Design review: a minibinder against a molybdopterin synthase sulfur carrier subunit

The target is the sulfur carrier subunit of molybdopterin synthase from Haladaptataceae.

Target sequence: MDKPTFDGGAHFRHVPVGDDMRLTVYGPLRSATGEKTVSMAFDGGTVEDALAAFVERYPRAETQLFDDDGSLRTSARISVNGERVEVDDACPADAEVTVFPAVQGGRTDGQGRPTDG

Starting binder, 94 residues: SEEMKRQVIATARAHLAEPDADAPELGFIMELLMPYVGSERSRRLMREIKPKIERMRELEAREGSLSEEERRELERLREEIKRLYYEIARILEQ

Predicted structure:
């Protein structure tokens, strides 16, 4: 059973407790986390800070999100609280973040293994 | 290009294969496929998908307070959207 139902607000999401950031991940990133949605401690900052914290906790996500030079892959897609964002945009400590990895080779065939091509 | 189109369709199909695809994921599939949607039939299918995703988004915003009927509606919407996207993918692959 969820916590509150709001009668007059536009609050239609599950609000995390305190300073936890919630990340919902898609595609091969789900193999890196083992689940679709994870919660983790985050002090707030930029989207770049949030992604760094995420990769620190889930190191296998790094190659799904970042090029070898450390920049976010061009086709990766990030949203914070329902709005598409760039790496320099703000990310609150209790943000709901969605992360889509880039469209590239090395995709899974439904067994969780990358393909060659 | 034709190569990029095939990669995008394959990526879309991978997302469609997730049994618990949610409104953000189903909306992302629309972003992936829309540049390649040209036929009247595929455009009509996309127009049918869009309000279904919006309804899913509304239900997911209240996930903890959904009635049993609303939970069933959510599952039905997911199935319907996936069927429509698979049909679009089939059209695009011709």
């Amino acid at each position: 059973m969820d916590k509150p139902t709001f009668d007059g607000g536009a609050h239609f999401r599950h609000v995390p407790v305190g300073d936890d950031m919630r990340l919902t991940v898609y595609g091969p990133l789900r193999s890196a986390t083992g689940e679709k949605t994870v919660s983790m401690a985050f002090d707030g900052g930029t989207v770049e800070d949030a992604l760094a914290a995420f990769v620190e906790r889930y190191p296998r996500a790094e190659t799904q999100l970042f090029d070898d030079d450390g920049s976010l892959r061009t086709s990766a897609r990030i949203s914070v609280n329902g709005e598409r964002v760039e790496v320099d945009d703000a990310c609150p400590a209790d943000a709901e973040v969605t992360v889509f990895p880039a469209v590239q080779g090395g995709r899974t065939d439904g067994q969780g293994r990358p393909t060659d091509g | 290009s034709e190569e990029m189109k095939r990669q995008v369709i394959a990526t879309a199909r991978a997302h469609l294969a997730e049994p618990d695809a949610d409104a953000p994921e189903l909306g992302f599939i629309m972003e992936l496929l829309m540049p390649y949607v040209g036929s009247e039939r595929s455009r009509r299918l996309m127009r049918e998908i869009k309000p279904k995703i919006e309804r899913m988004r509304e239900l997911e915003a209240r996930e903890g307070s959904l009635s049993e009927e609303e939970r069933r509606e959510l599952e039905r919407l997911r199935e319907e959207i996936k069927r429509l996207y698979y049909e679009i993918a089939r059209i695009l692959e011709q």

The site combines aromatic and aliphatic side chains (target Tyr26, Phe100 and Val103) with basic ones (target Arg30, Lys36 and Arg77). The starting binder meets it with its first two helices and the loop between them. All structures and binding outcomes here are computed predictions, with no assay behind them.

Each candidate is built on the current lead, the best design so far, and compared with it. Residues belong to the binder unless marked as the target's.

1. Gly64→Lys alters a loop residue with no stable target contact. Once it is in the sequence, predicted affinity is essentially unchanged, and the starting design remains the lead. The binder shifts on the target, but the lysine finds no lasting partner either.

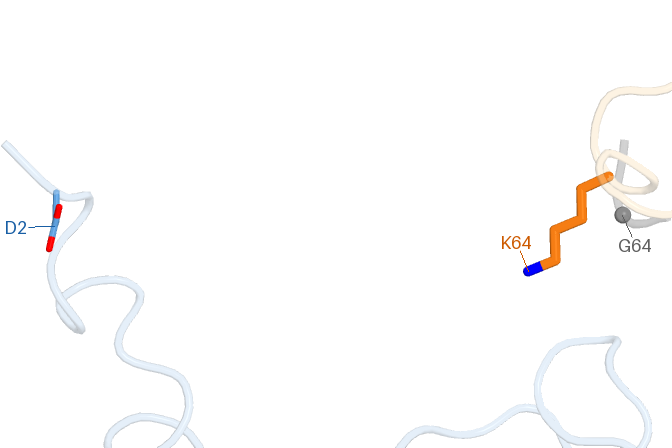
Gly64→Lys and target Asp2, with the old side chain in gray, the new one in orange and the target in blue. These views use one predicted model apiece and draw its polar contacts as dashes; only those that persist from model to model count as bonds in the text.

2. Pro24→Lys replaces a helix 2 residue that only grazes target Tyr26 and Phe100. For this variant, we'd expect stronger binding, and it becomes the current lead. Lys24 lies against both rings, and its longer reach may explain the gain. The binder also repositions: Ala14 meets target Pro28, while Thr11 trades packing against target Val103 for a hydrogen bond to its backbone and contact with target Ala102.

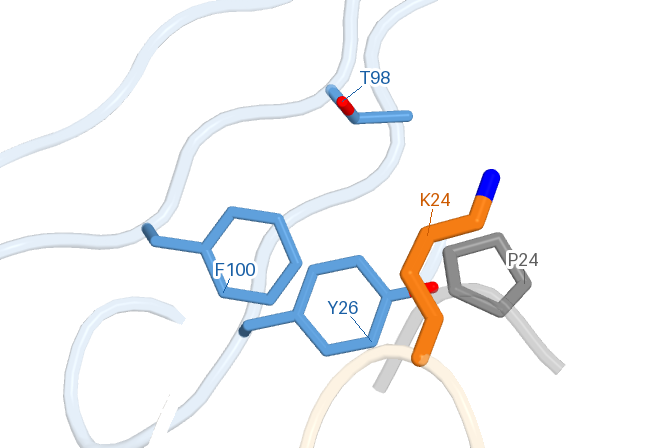
Pro24→Lys with target Tyr26, Thr98 and Phe100.

3. Lys24→Met changes the side chain now resting on target Tyr26 and Phe100. As I read the prediction, this is a large loss for binding, so Lys24 stays. Methionine touches both rings, but the binder moves and the new Thr11 and Ala14 contacts disappear. Hydrophobic length alone seems insufficient; lysine's charge, which can interact favorably with aromatic rings, may matter.

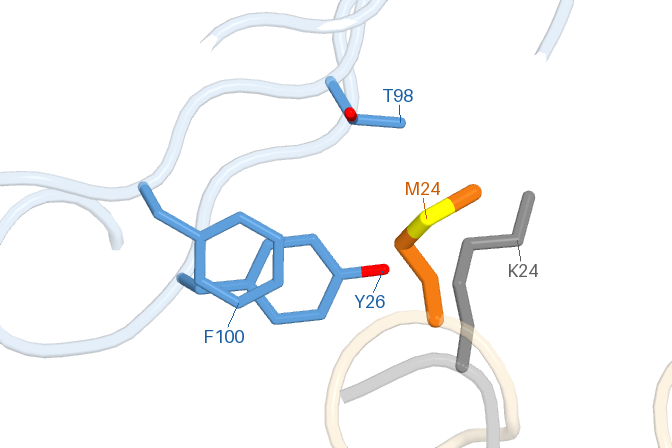
Lys24→Met with target Tyr26, Thr98 and Phe100.

4. Ala14→Glu/Glu18→Tyr/Met34→Gly changes, respectively, a helix 1 contact with target Pro28, a loop salt bridge to target Arg30 and a helix 2 residue without a regular target partner. Introduced together, these replacements are a large predicted improvement for binding, and all carry forward. Glu14 still touches target Pro28, and Gly34 remains unengaged. Tyr18 covers target Gly27, Pro28 and Arg30 and hydrogen-bonds to target Ser31. As the binder resettles, His15 gains a hydrogen bond to the backbone of target Gly27, and Asp20's backbone gains one to target Lys36. The broad tyrosine contact is a plausible cause, though this candidate does not isolate it.

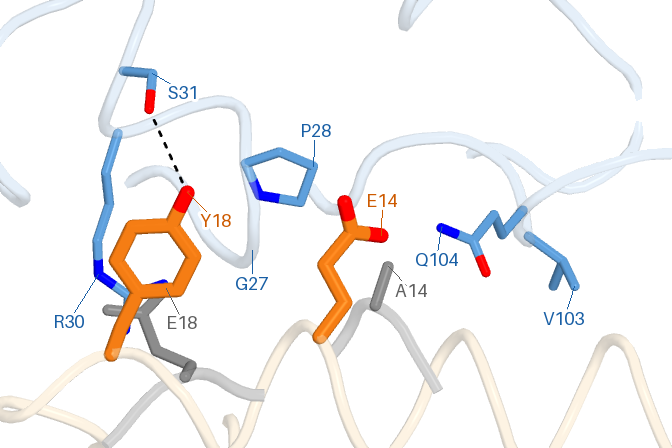
Glu18→Tyr and Ala14→Glu with target Gly27, Pro28, Arg30 and Ser31.

5. Tyr18→Leu puts an aliphatic side chain in place of the ring spanning target Gly27, Pro28, Arg30 and Ser31. Given this replacement, binding is expected to fall far short of the current lead's. Leucine reaches only target Gly27 and Arg30, and the Asp20 backbone bond and a Lys24 contact with target Thr98 also go. Leucine probably covers too little of this patch.

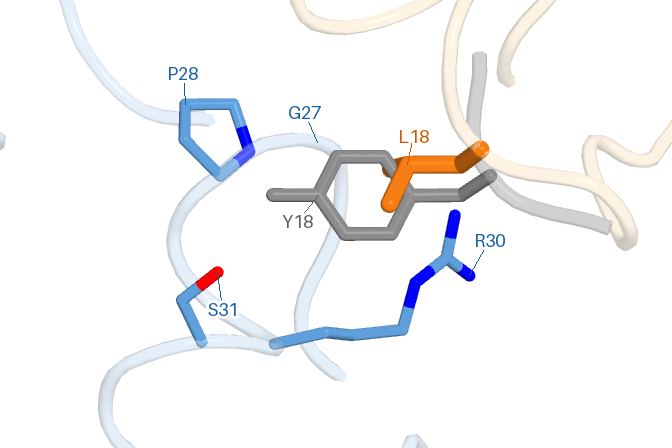
Tyr18→Leu with target Gly27, Pro28, Arg30 and Ser31.

6. Tyr18→Trp/Ala21→Gln/Leu32→Ser enlarges that ring and alters two marginal contacts, loop Ala21 near target Arg30 and Lys36, and helix 2 Leu32 near target Val103. Carrying these, the binder is predicted to bind far worse than the current lead. Trp18 touches target Arg30 and Ser31 but leaves target Gly27 and Pro28, while Gln21 and Ser32 make little or no contact. Asp20 loses its salt bridge to target Arg30. The bulkier ring may fit poorly, but the other replacements could share responsibility.

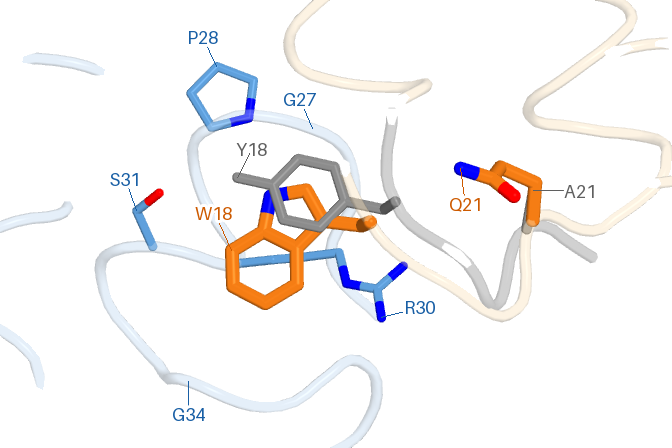
Tyr18→Trp and Ala21→Gln with target Gly27, Pro28, Arg30, Ser31 and Gly34.

7. Thr11→Met replaces a helix 1 residue that sits against target Val103 and hydrogen-bonds to the backbone of target Gln104. Once it is in place, modelled affinity is lower, and the lead stands. Methionine contacts target Ala102 and Val103 without the hydrogen bond, suggesting that a small hydroxyl side chain suits this target loop better.

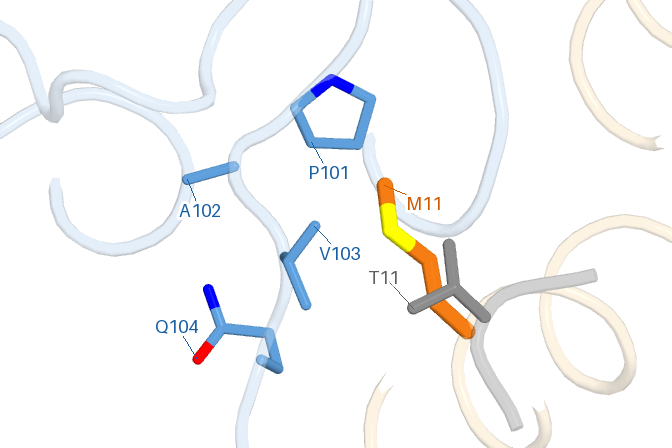
Thr11→Met with target Pro101, Ala102, Val103 and Gln104.

8. Asp20→Met/Lys24→Leu/Glu31→Lys changes three charged residues. Loop Asp20 pairs with target Arg30 and bonds through its backbone to target Lys36; Lys24 rests on target Tyr26, Thr98 and Phe100; and helix 2 Glu31 pairs with target Arg77. For this variant, we'd expect binding far weaker than the current lead's. No reliable bound arrangement emerges. Removing two acids and adding a lysine opposite an arginine probably spoils the charge match, though the individual effects cannot be separated.

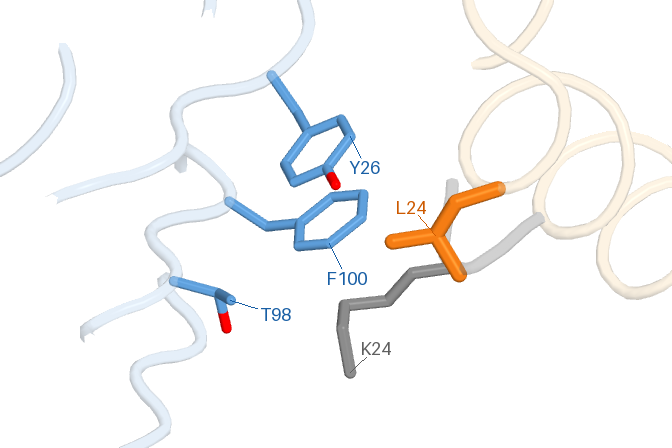
Lys24→Leu with target Tyr26, Thr98 and Phe100.

9. Asp22→Val replaces a loop residue that lies against target Tyr26, hydrogen-bonds to it and forms a salt bridge with target Lys36. The way I see it, this is a large predicted loss for binding, and Asp22 stays. The variant cannot be placed on the target with confidence. Valine's side chain can make neither polar interaction, which likely explains the drop.

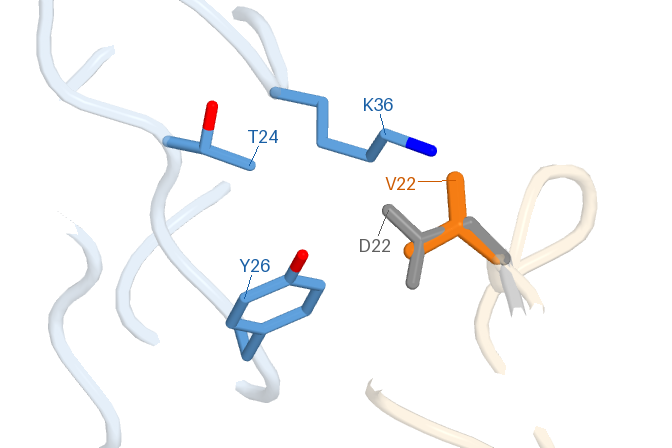
Asp22→Val, laid onto the earlier design's pose, with target Thr24, Tyr26 and Lys36.

10. Thr11→Asn/Glu14→Ala/Tyr18→Gln alters Thr11's contacts with target Val103 and Gln104, Glu14's with target Pro28, and the tyrosine patch. Introduced into this binder, the set is a major setback for computed binding and is dropped. The binder shifts, leaving Asn11 on target Ala102, Ala14 on target Pro28 and Val103, and Gln18 on target Gly27 alone. Reduced coverage at position 18 is one possible cause.

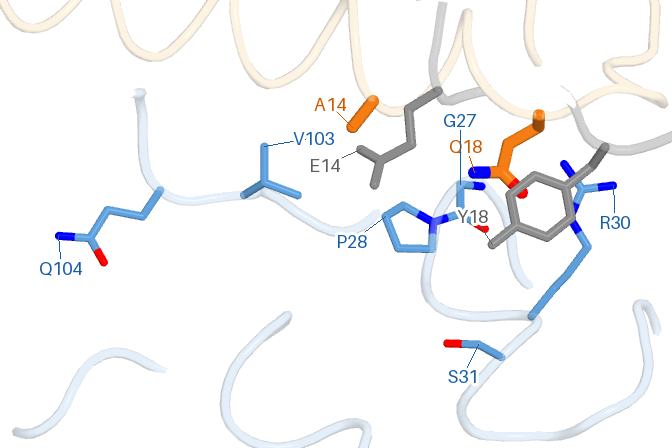
Tyr18→Gln and Glu14→Ala with target Gly27, Pro28, Arg30, Ser31 and Val103.

11. Leu32→Glu puts an acid where leucine merely brushes target Val103. Given this replacement, the variant is expected to roughly equal the current lead in binding, and Leu32 is retained. Glu32 forms a salt bridge with target Arg77, perhaps adding little because Glu31 already pairs with that arginine.

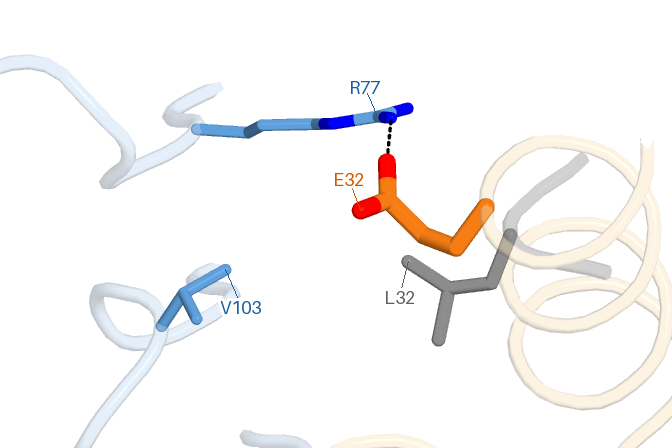
Leu32→Glu with target Arg77 and Val103.

12. Tyr18→Gln, now alone, swaps the ring over target Gly27, Pro28, Arg30 and Ser31 for a flexible amide. Carrying it, the binder is modelled to bind far worse than the current lead. Gln18 reaches only target Gly27, and Lys24 leaves target Thr98. This replacement could account for much of candidate 10's decline and, with the leucine result, argues that tyrosine's flat ring matters.

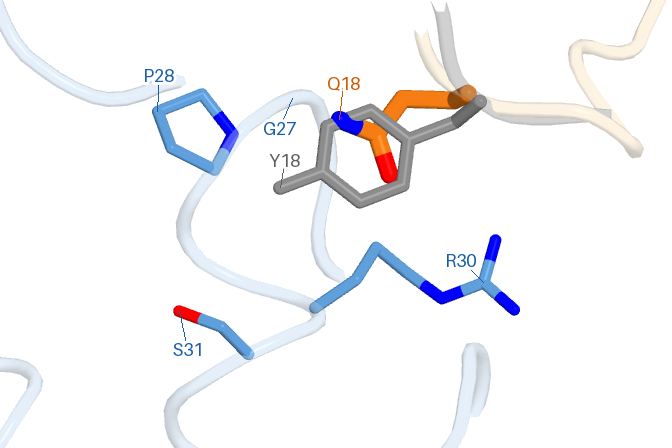
Tyr18→Gln with target Gly27, Pro28, Arg30 and Ser31.

13. Ala21→Glu/Glu25→Ile/Glu31→Trp changes the peripheral alanine near target Arg30 and Lys36, plus two helix 2 acids. Glu25 touches target Tyr26, hydrogen-bonds to the backbone of target Gly27 and pairs with target Arg30; Glu31 pairs with target Arg77. Once these are in the sequence, predicted affinity is far lower, and the lead is unchanged. The binder's placement becomes uncertain. Hydrophobic side chains cannot supply those salt bridges, a likely reason, although no single replacement can be blamed.

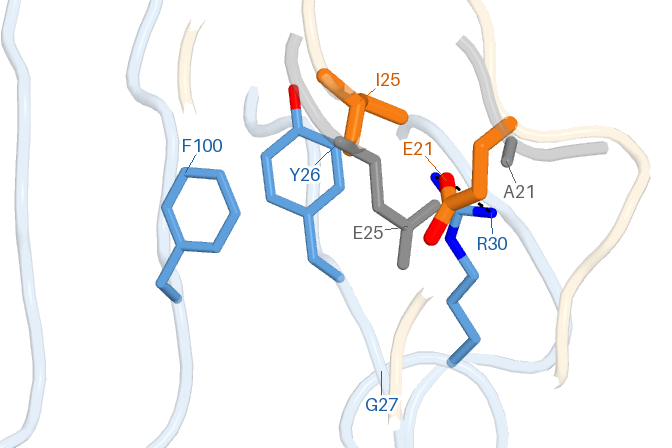
Glu25→Ile and Ala21→Glu with target Tyr26, Gly27, Arg30 and Phe100.

14. Glu14→Ala restores the starting residue where glutamate touches target Pro28. For this variant, we'd expect binding on par with the current lead, which keeps its place. Alanine preserves the contact, so the carboxylate appears dispensable and probably did not drive candidate 4's gain.

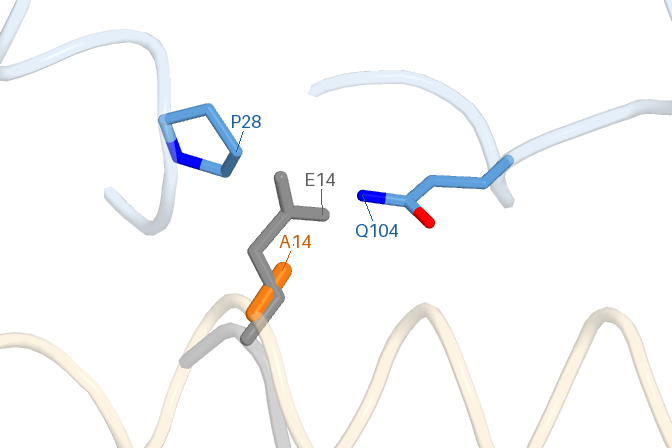
Glu14→Ala with target Pro28 and Gln104.

15. Glu3→Tyr/Thr11→Ser/Glu14→Ala alters helix 1, where Glu3 skims target Arg107, Thr11 engages target Val103 and Gln104, and Glu14 meets target Pro28. On my reading, this is a predicted gain for binding, and it becomes the current lead. Tyr3 only brushes target Thr108, Ser11 keeps target Val103 without the hydrogen bond to target Gln104, and Ala14 keeps target Pro28. Asp22 adds packing against target Lys36, while Tyr18 loses its bond to target Ser31. These contacts do not clearly explain the gain. Since Glu14→Ala alone is neutral, the other replacements or the combination are likely responsible.

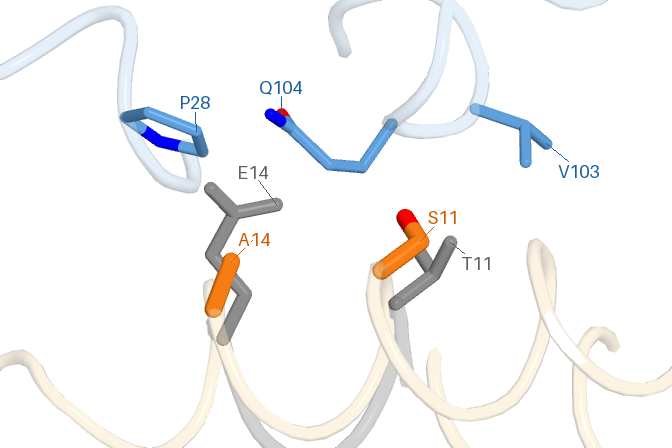
Thr11→Ser and Glu14→Ala with target Pro28, Val103 and Gln104.

16. Asp20→Trp replaces the loop acid that pairs with target Arg30 and bonds through its backbone to target Lys36. Introduced into this binder, it is a severe setback for predicted binding and is not kept. No dependable complex is obtained; lost charge pairing and added bulk in the loop are both plausible causes.

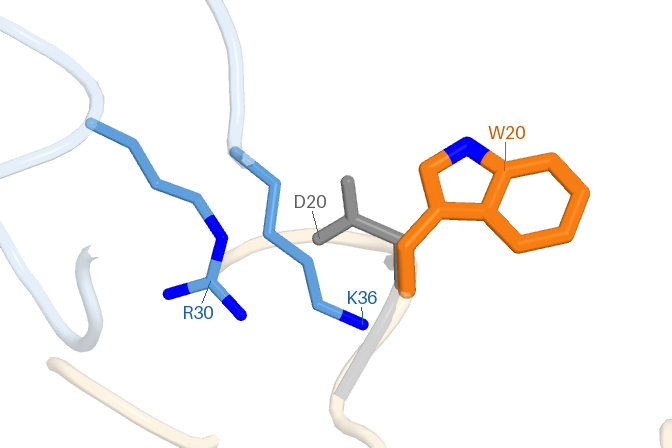
Asp20→Trp, laid onto the earlier design's pose, with target Arg30 and Lys36.

The best design is candidate 15, which has a confidently modelled interface and is predicted to bind far better than the start. Its net replacements are Glu3→Tyr/Thr11→Ser/Glu18→Tyr/Pro24→Lys/Met34→Gly.

Final sequence: SEYMKRQVIASARAHLAYPDADAKELGFIMELLGPYVGSERSRRLMREIKPKIERMRELEAREGSLSEEERRELERLREEIKRLYYEIARILEQ

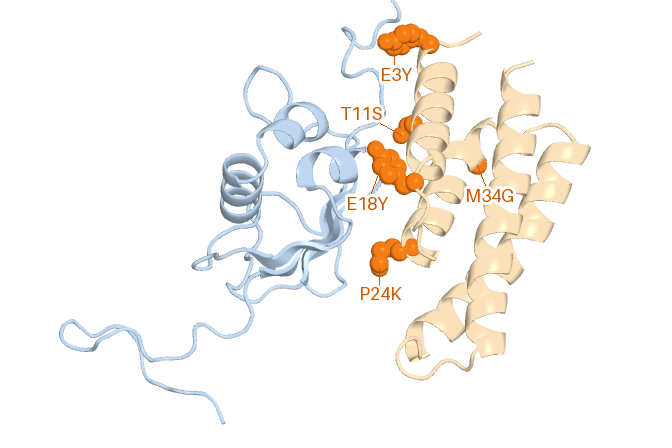
The final complex, with the target in pale blue, the binder in pale orange and side chains that differ from the start as orange spheres.

The predictions favor a binder that covers the target's exposed rings and meets its basic residues with acids. Position 18 is best served by tyrosine across target Gly27, Pro28 and Arg30, and position 24 by lysine against target Tyr26, Thr98 and Phe100. Asp20 and Glu25 pair with target Arg30, Asp22 with target Lys36, and Glu31 with target Arg77, although only the two aspartates are tested singly. His15 and Phe28 both contact target Phe100 but are never varied. Small residues suffice on helix 1: serine or threonine at 11 against target Val103, and alanine at 14 against target Pro28.

The predictions disfavor hydrophobic replacements for the interface acids, leucine or glutamine at 18, and methionine at 11 or 24. Tryptophan at 18 is suspect, though seen only in combination, and a second acid facing target Arg77 offers no evident benefit.